Scientist: The target is an FCH domain-containing protein from Rhabditomorpha.

Target sequence: MAVELALLSYARFGLALHEHSQLMDLDRILNDRIDGLEIAFERTKAWSTYSKDLLSYIRSRLQLEQDHARRVTALVEACRRDIAKPFMPLRDVFESSFDSDIDLVGRTKETTDHLKARVVEALDARRKEHDIQRGALKLEWTKMTKSLVSPCRVNIEYRPLT

Starting minibinder sequence: SPILRFTRSQLEDLRELIGDEDDPDVVRARELVERAEEVERRAEEGEDSEEASEELLLLGVLQALTVYSAYLKSYFQ

Folding the sequences together gives this model.
């Protein structure tokens, strides 16, 4: 819960900082078409690599949180078995504490599963689609520099991944 | 032009995502389309088509960057 929010906040900050840096150069890029093209393609690649590395870290961190939740569950279940004797003092108090721990790690599992499937994997799929778009645009650049006219075998319009 | 079609298509995808014509990303994407349309108009009037093709490609790449960053922002906001 708190760790997941921290990871998302870190990702937001990193993405905003990177985006701001790239957008501050737009006028220079537009005014220098040849060098601007090289800079623009470098920026799209850098952006994709940055996003990939950030999402890889977040994915691994979420896996660690899930592994932790699994280990806590195992510890609780083992302790329940070890203390399941009648007439032991404070057993009801410890059983209630175990229920609270299981509830907490259960909520952690639900949150991390949701973040992984709905946010991390979805953003990584969007990053991959951006790489396809970049490749199609780069093919058009290659055709321009060769001055040869051939039908483009790769459509530069967005191709759905569905 | 395939690149102009791409640039327009990306604006439409962004409009669908955001739904606010005054959003800075939509404004930027609309500006890029307008510039790309002007480039094609100048090329049709007999200007250097090599320069027009290079400028058009640059505008398409910048459009892709604009839209990609907007999608990323929407998932983290």
């Amino acid at each position: 819960m708190a760790v997941e929010l921290a990871l998302l906040s870190y990702a937001r900050f990193g993405l905003a900082l990177h985006e701001h840096s790239q957008l501050m150069d737009l006028d220079r890029i537009l005014n220098d078409r040849i060098d601007g093209l090289e800079i623009a393609f470098e920026r799209t690649k850098a952006w994709s690599t940055y996003s990939k590395d950030l999402l890889s870290y977040i994915r691994s961190r979420l896996q660690l949180e899930q592994d932790h939740a699994r280990r806590v569950t195992a510890l609780v279940e083992a302790c329940r078995r070890d203390i399941a004797k009648p007439f032991m003092p404070l057993r009801d108090v410890f059983e209630s504490s175990f229920d609270s721990d299981i509830d907490l790690v259960g909520r952690t599992k639900e949150t991390t599963d949701h973040l992984k499937a709905r946010v991390v994997e979805a953003l990584d799929a969007r990053r991959k689609e951006h790489d396809i778009q970049r490749g199609a645009l780069k093919l058009e650049w290659t055709k321009m520099t060769k001055s040869l006219v051939s039908p483009c075998r790769v459509n530069i319009e967005y191709r759905p991944l569905t | 032009s395939p690149i102009l079609r791409f640039t327009r298509s990306q604006l439409e995808d962004l409009r669908e995502l955001i739904g606010d014509e005054d959003d800075p990303d939509v404004v930027r994407a609309r500006e890029l389309v307008e510039r790309a349309e002007e480039v094609e108009r100048r090329a049709e009037e007999g200007e250097d088509s090599e320069e027009a093709s290079e400028e058009l490609l640059l505008l398409g790449v910048l459009q892709a960057l604009t839209v990609y960053s907007a999608y990323l922002k929407s998932y983290f906001q």

All structures and outcomes here are model predictions, unverified by measurement.

The first candidate is L58→F. Binder L58, on helix 3, rests against target I29, L30 and L37. What happens?

Colleague: Predicted affinity is lower than for the starting design, which remains our reference. The model cannot place this candidate reliably, but a rigid ring may be too bulky for a site that fits leucine.

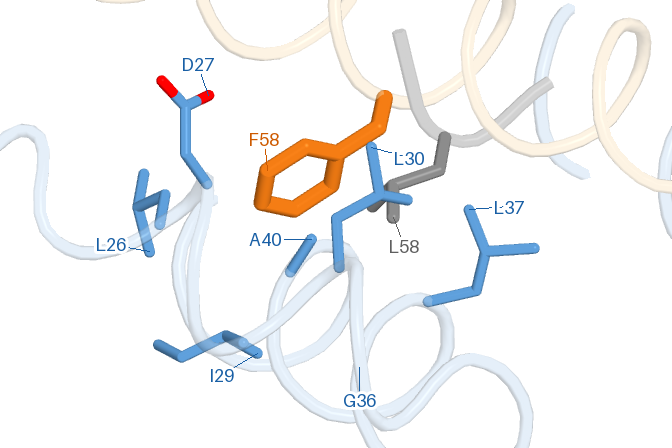
L58→F near target I29, L30 and L37, with the old side chain gray, the new one orange and target residues blue. Only one of the repeated predictions is pictured each time, with dashes for its possible hydrogen bonds; the text counts only contacts that most of the models share.

Scientist: What about F76→D? At the end of helix 3, F76 touches target L8, A11, R12, L15 and L123, with a backbone hydrogen bond to R12.

Colleague: The modelled interaction gets weaker, and no dependable arrangement emerges. Aspartate probably pays to shed water in this largely nonpolar patch while filling less of it.

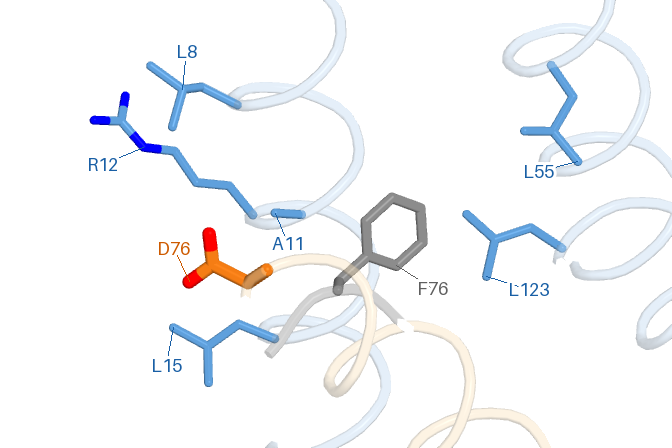
F76→D beside target L8, A11, R12, L15 and L123.

Scientist: And F76→Y, at that same patch?

Colleague: That is a predicted loss too. Its contacts are uncertain, but tyrosine adds only a hydroxyl, suggesting that the site lacks room or a partner for that group.

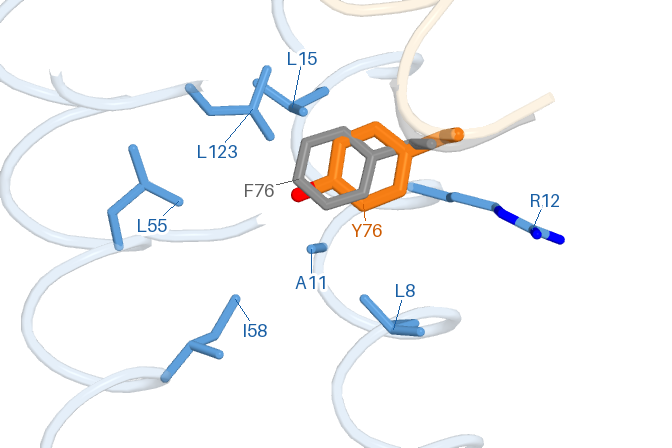
F76→Y laid onto the earlier pose, near target A11, L15 and L123.

Scientist: On binder helix 1, F6 lies against target Q133 and L137. How does F6→Q fare?

Colleague: Predicted binding is weaker. There is no trustworthy structure to inspect, though a polar amide plausibly covers target L137 less well than a phenyl ring.

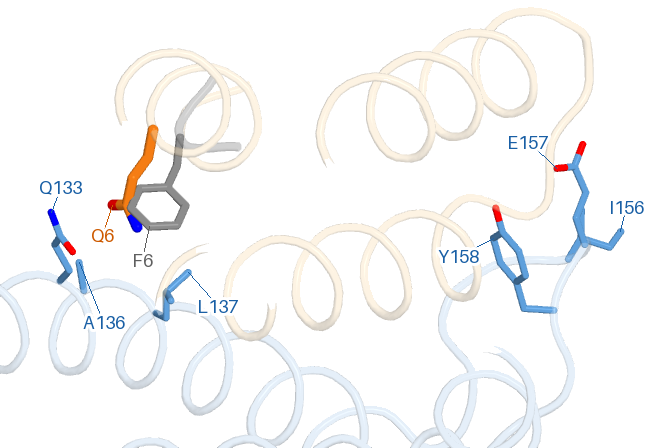
F6→Q with target Q133, A136 and L137.

Scientist: Next is Y68→N, on helix 3. Y68 contacts target W47, R126, R127 and H130, and hydrogen-bonds to S51.

Colleague: Predicted affinity is much higher, and this becomes the reference. N68 still touches target W47 and H130, and now hydrogen-bonds to R126, H130 and Q133. A compact amide that both donates and accepts hydrogen bonds seems to suit this polar cluster. Elsewhere, binder I3 meets target E140, while target E19 loses both its salt bridge to binder K73 and its like-charge neighbour, binder D25.

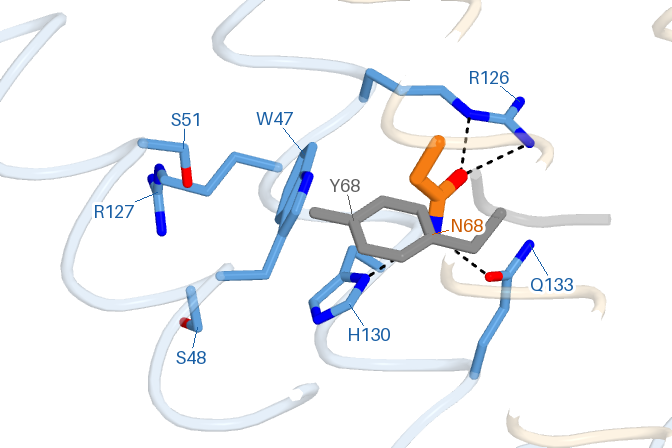
Y68→N among target W47, R126, H130 and Q133.

Scientist: Further along helix 3, Y75 covers target A122 and L123. What does Y75→G do?

Colleague: It brings a large predicted loss, with the binder's placement unresolved. Glycine removes the side chain and favors helices poorly, so both packing and helix stability may suffer.

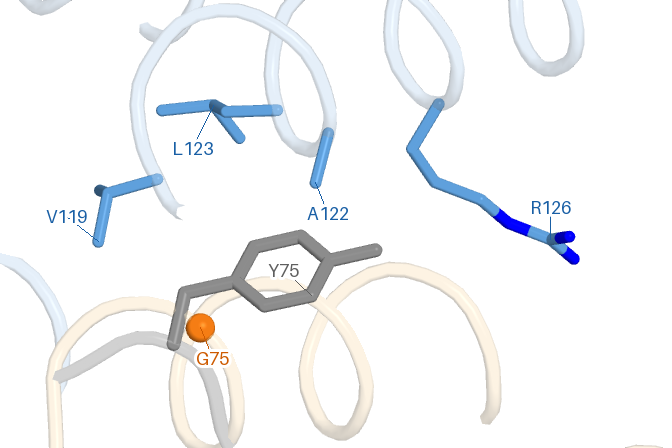
Y75→G laid onto the earlier pose, beside target A122 and L123.

Scientist: How about N68→M, replacing the amide bonded to target R126, H130 and Q133?

Colleague: That candidate is far less likely to bind, by the model. No reliable complex appears, perhaps because methionine is longer and cannot reproduce those hydrogen bonds.

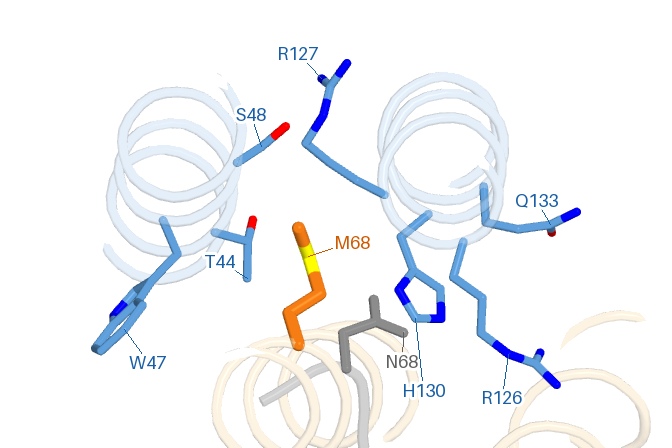
N68→M near target W47, R126, H130 and Q133.

Scientist: L72, on helix 3, sits against target F13, W47 and L123. What follows from L72→S?

Colleague: The modelled interaction gets much weaker. The new geometry is uncertain, but small, polar serine would likely leave this hydrophobic site underfilled.

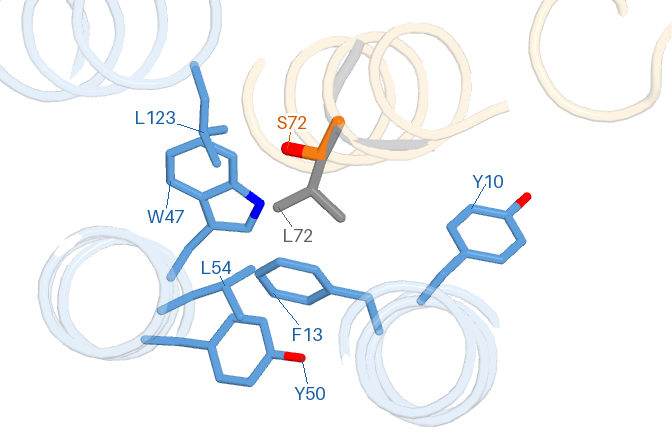
L72→S laid onto the earlier pose, with target F13, W47 and L123.

Scientist: Back at binder F6, beside target Q133 and L137, what about F6→R?

Colleague: Predicted affinity is far lower. R6 only grazes target E129 and Q133, and binder L72 loses contact with target W47. A charged side chain apparently cannot replace the ring's packing, even with a glutamate nearby.

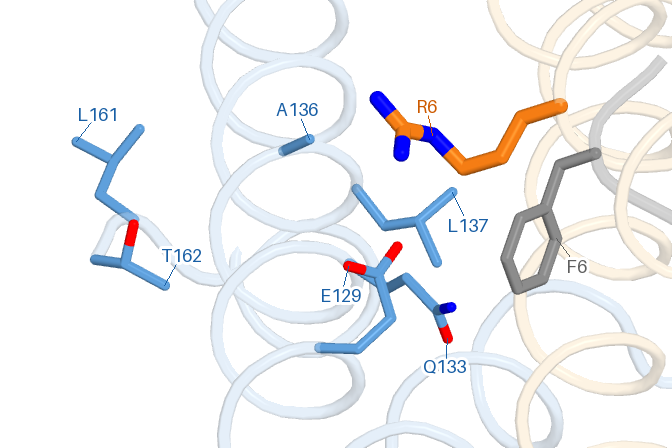
F6→R beside target E129, Q133 and L137.

Scientist: And N68→E, where asparagine touches target W47 and bonds to the polar cluster?

Colleague: The predicted loss is large. E68 keeps only target H130 as a partner, and binder Q10 and S69 lose their hydrogen bonds to target Q133 and W47, although binder D13 gains a salt bridge to target R126. Longer, charged and unable to donate hydrogen bonds, glutamate probably fits the network poorly.

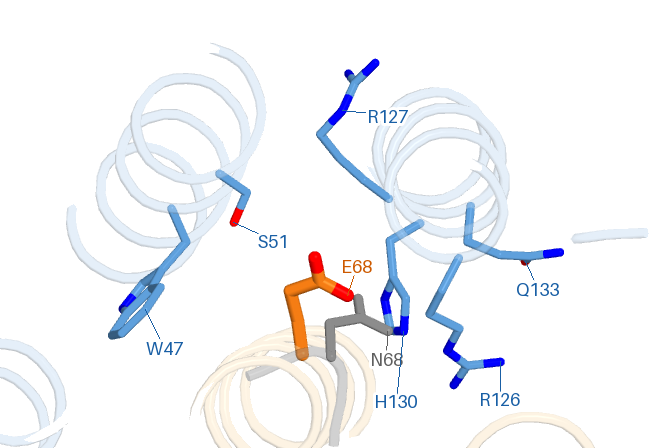
N68→E among target W47, R126, H130 and Q133.

Scientist: Y71, on helix 3, leans on target R126. What happens with Y71→S?

Colleague: Predicted binding is about the same, so the reference keeps tyrosine. S71 touches and hydrogen-bonds to target R126. Binder K73 regains its salt bridge to target E19, while binder F6 and F76 lose some packing. These changes may offset each other, and the ring appears dispensable.

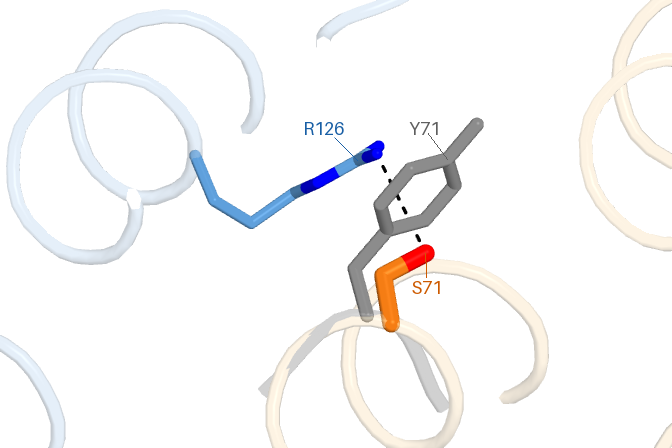
Y71→S beside target R126, with the old binder laid onto the new pose.

Scientist: What does N68→F do to the site by target W47, R126, H130 and Q133?

Colleague: The modelled interaction gets weaker. F68 lies against target W47, R126, R127 and H130, much as the original tyrosine does. That packing may partly compensate for the missing amide hydrogen bonds, since the loss is smaller than with methionine or glutamate.

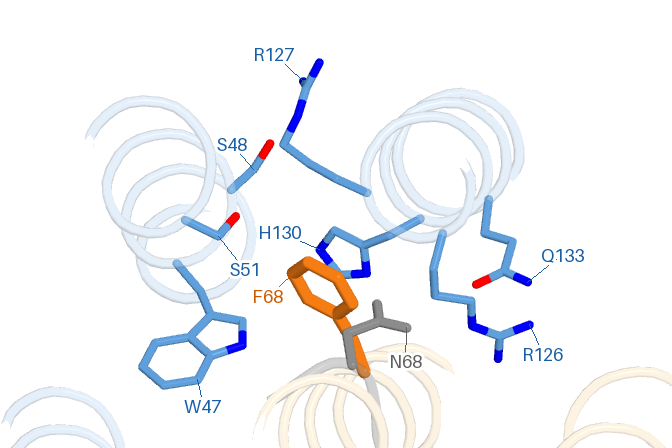
N68→F with target W47, R126, R127 and H130.

Scientist: F76→Y comes up on the current reference, where F76 touches target I58, V119 and L123. How does it fare here?

Colleague: Predicted binding is much weaker. Y76 merely brushes target A11. As with both earlier mutations here, a polar group seems unwelcome in the hydrophobic patch.

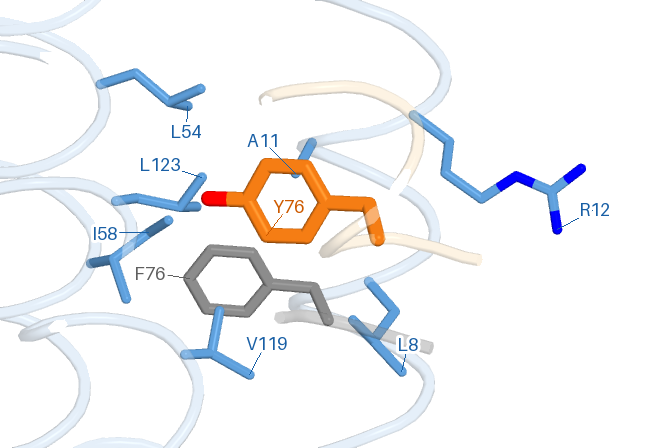
F76→Y near target A11, I58, V119 and L123.

Scientist: A64, on helix 3, scarcely reaches target Q133 and L137. What about A64→I?

Colleague: That gives a predicted gain, so the reference now carries I64 alongside N68. Isoleucine packs against both target residues, probably filling space that alanine leaves open. The binder also shifts, bringing its L62 against target I29 and its L72 against target Y50, which may contribute.

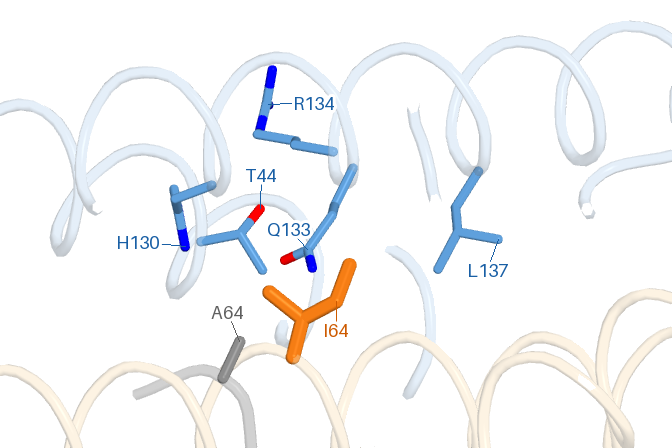
A64→I beside target T44, Q133 and L137.

Scientist: Binder Y71 still rests on target R126. What does Y71→E do?

Colleague: Predicted affinity is much lower, even though E71 forms a salt bridge with R126. The binder moves, its Q10 trades target Q133 for R126 and H130, and its R28 loses a salt bridge to target D27. The rearrangement may cost more than the new charge pair supplies.

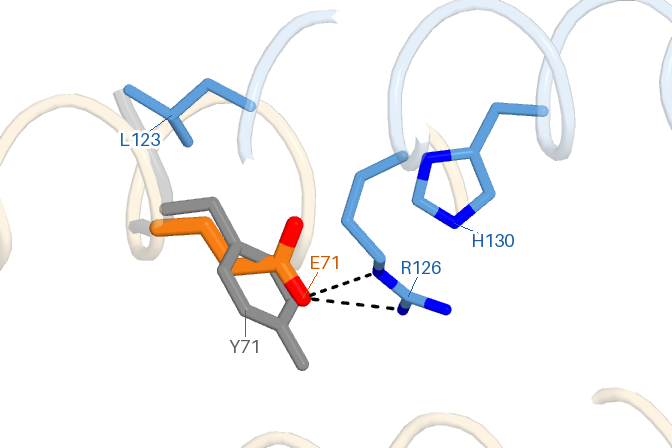
Y71→E near target L123, R126 and H130, with the old binder laid onto the new pose.

Scientist: On binder helix 2, R35 touches target L30. And R35→Y?

Colleague: Predicted affinity is essentially unchanged, and the reference keeps arginine. Y35 only skims target L26 and L30, binder L62 loses contact with both, and the salt bridge from binder R28 disappears. The contacts do not explain why this costs so little.

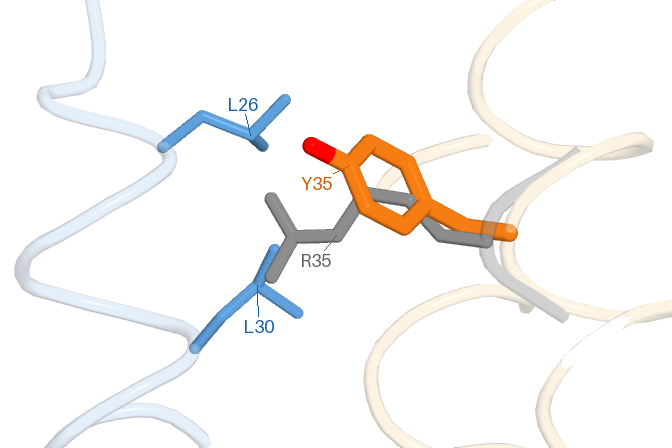
R35→Y with target L26 and L30.

Scientist: Binder F6 now contacts just target Q133. How does F6→M compare?

Colleague: It is less likely to bind, by the model. M6 reaches target Q133 and L137, but binder L62, L65 and N68 lose packing against target I29, W47 and R126, respectively. The rigid ring may seat the binder better, though the mixed contact changes leave that uncertain.

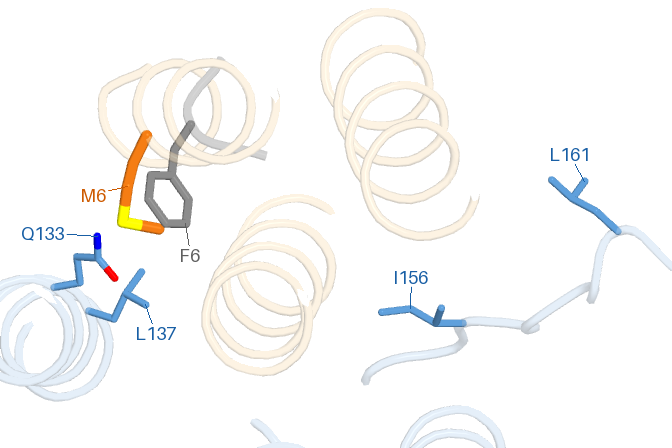
F6→M beside target Q133 and L137.

Scientist: What about N68→V? Here N68 touches target W47 and R126, and hydrogen-bonds to R126, H130 and Q133.

Colleague: Predicted binding is far weaker, with no convincing placement. Valine's side chain cannot hydrogen-bond, so it presumably leaves the polar cluster unsatisfied.

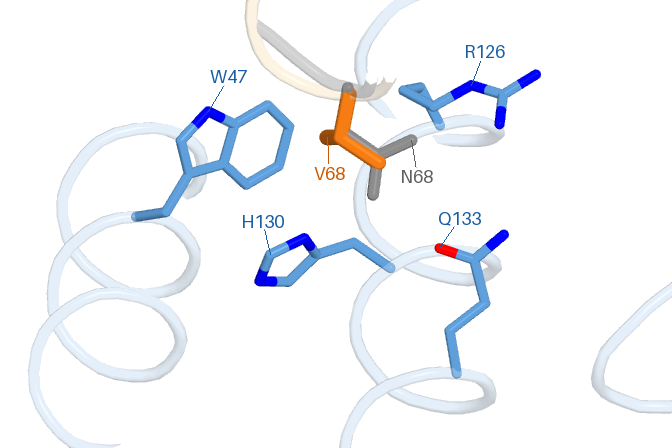
N68→V laid onto the earlier pose, among target W47, R126, H130 and Q133.

Scientist: Which design is best overall?

Colleague: The one carrying Y68→N and A64→I, with much higher predicted affinity than the start.

Final sequence: SPILRFTRSQLEDLRELIGDEDDPDVVRARELVERAEEVERRAEEGEDSEEASEELLLLGVLQILTVNSAYLKSYFQ

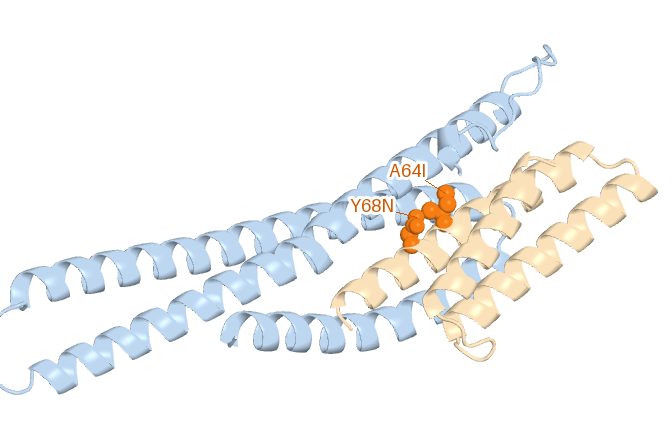
The final complex, with the target pale blue, the binder pale orange and the side chains from A64→I and Y68→N as orange spheres.

Scientist: So what does this target want from a binder?

Colleague: The predictions favor a hydrophobic face along binder helix 3, interrupted by a small, neutral amide at 68 that bonds to target R126, H130 and Q133. Around it, they favor leucine at binder positions 58 and 72, isoleucine at 64, tyrosine over glycine at 75, and phenylalanine at 76 and at 6 on helix 1. Binder L57, V61, L62 and L65 also line the modelled interface, though no candidate tests them. Serine at 71 and tyrosine at 35 appear tolerated.

The predictions disfavor polar replacements at 6, 72 and 76, methionine at 6, a bulky ring at 58, and aromatic, aliphatic or acidic replacements for N68. They also disfavor glutamate at 71, where a new salt bridge comes with a weaker modelled interaction overall.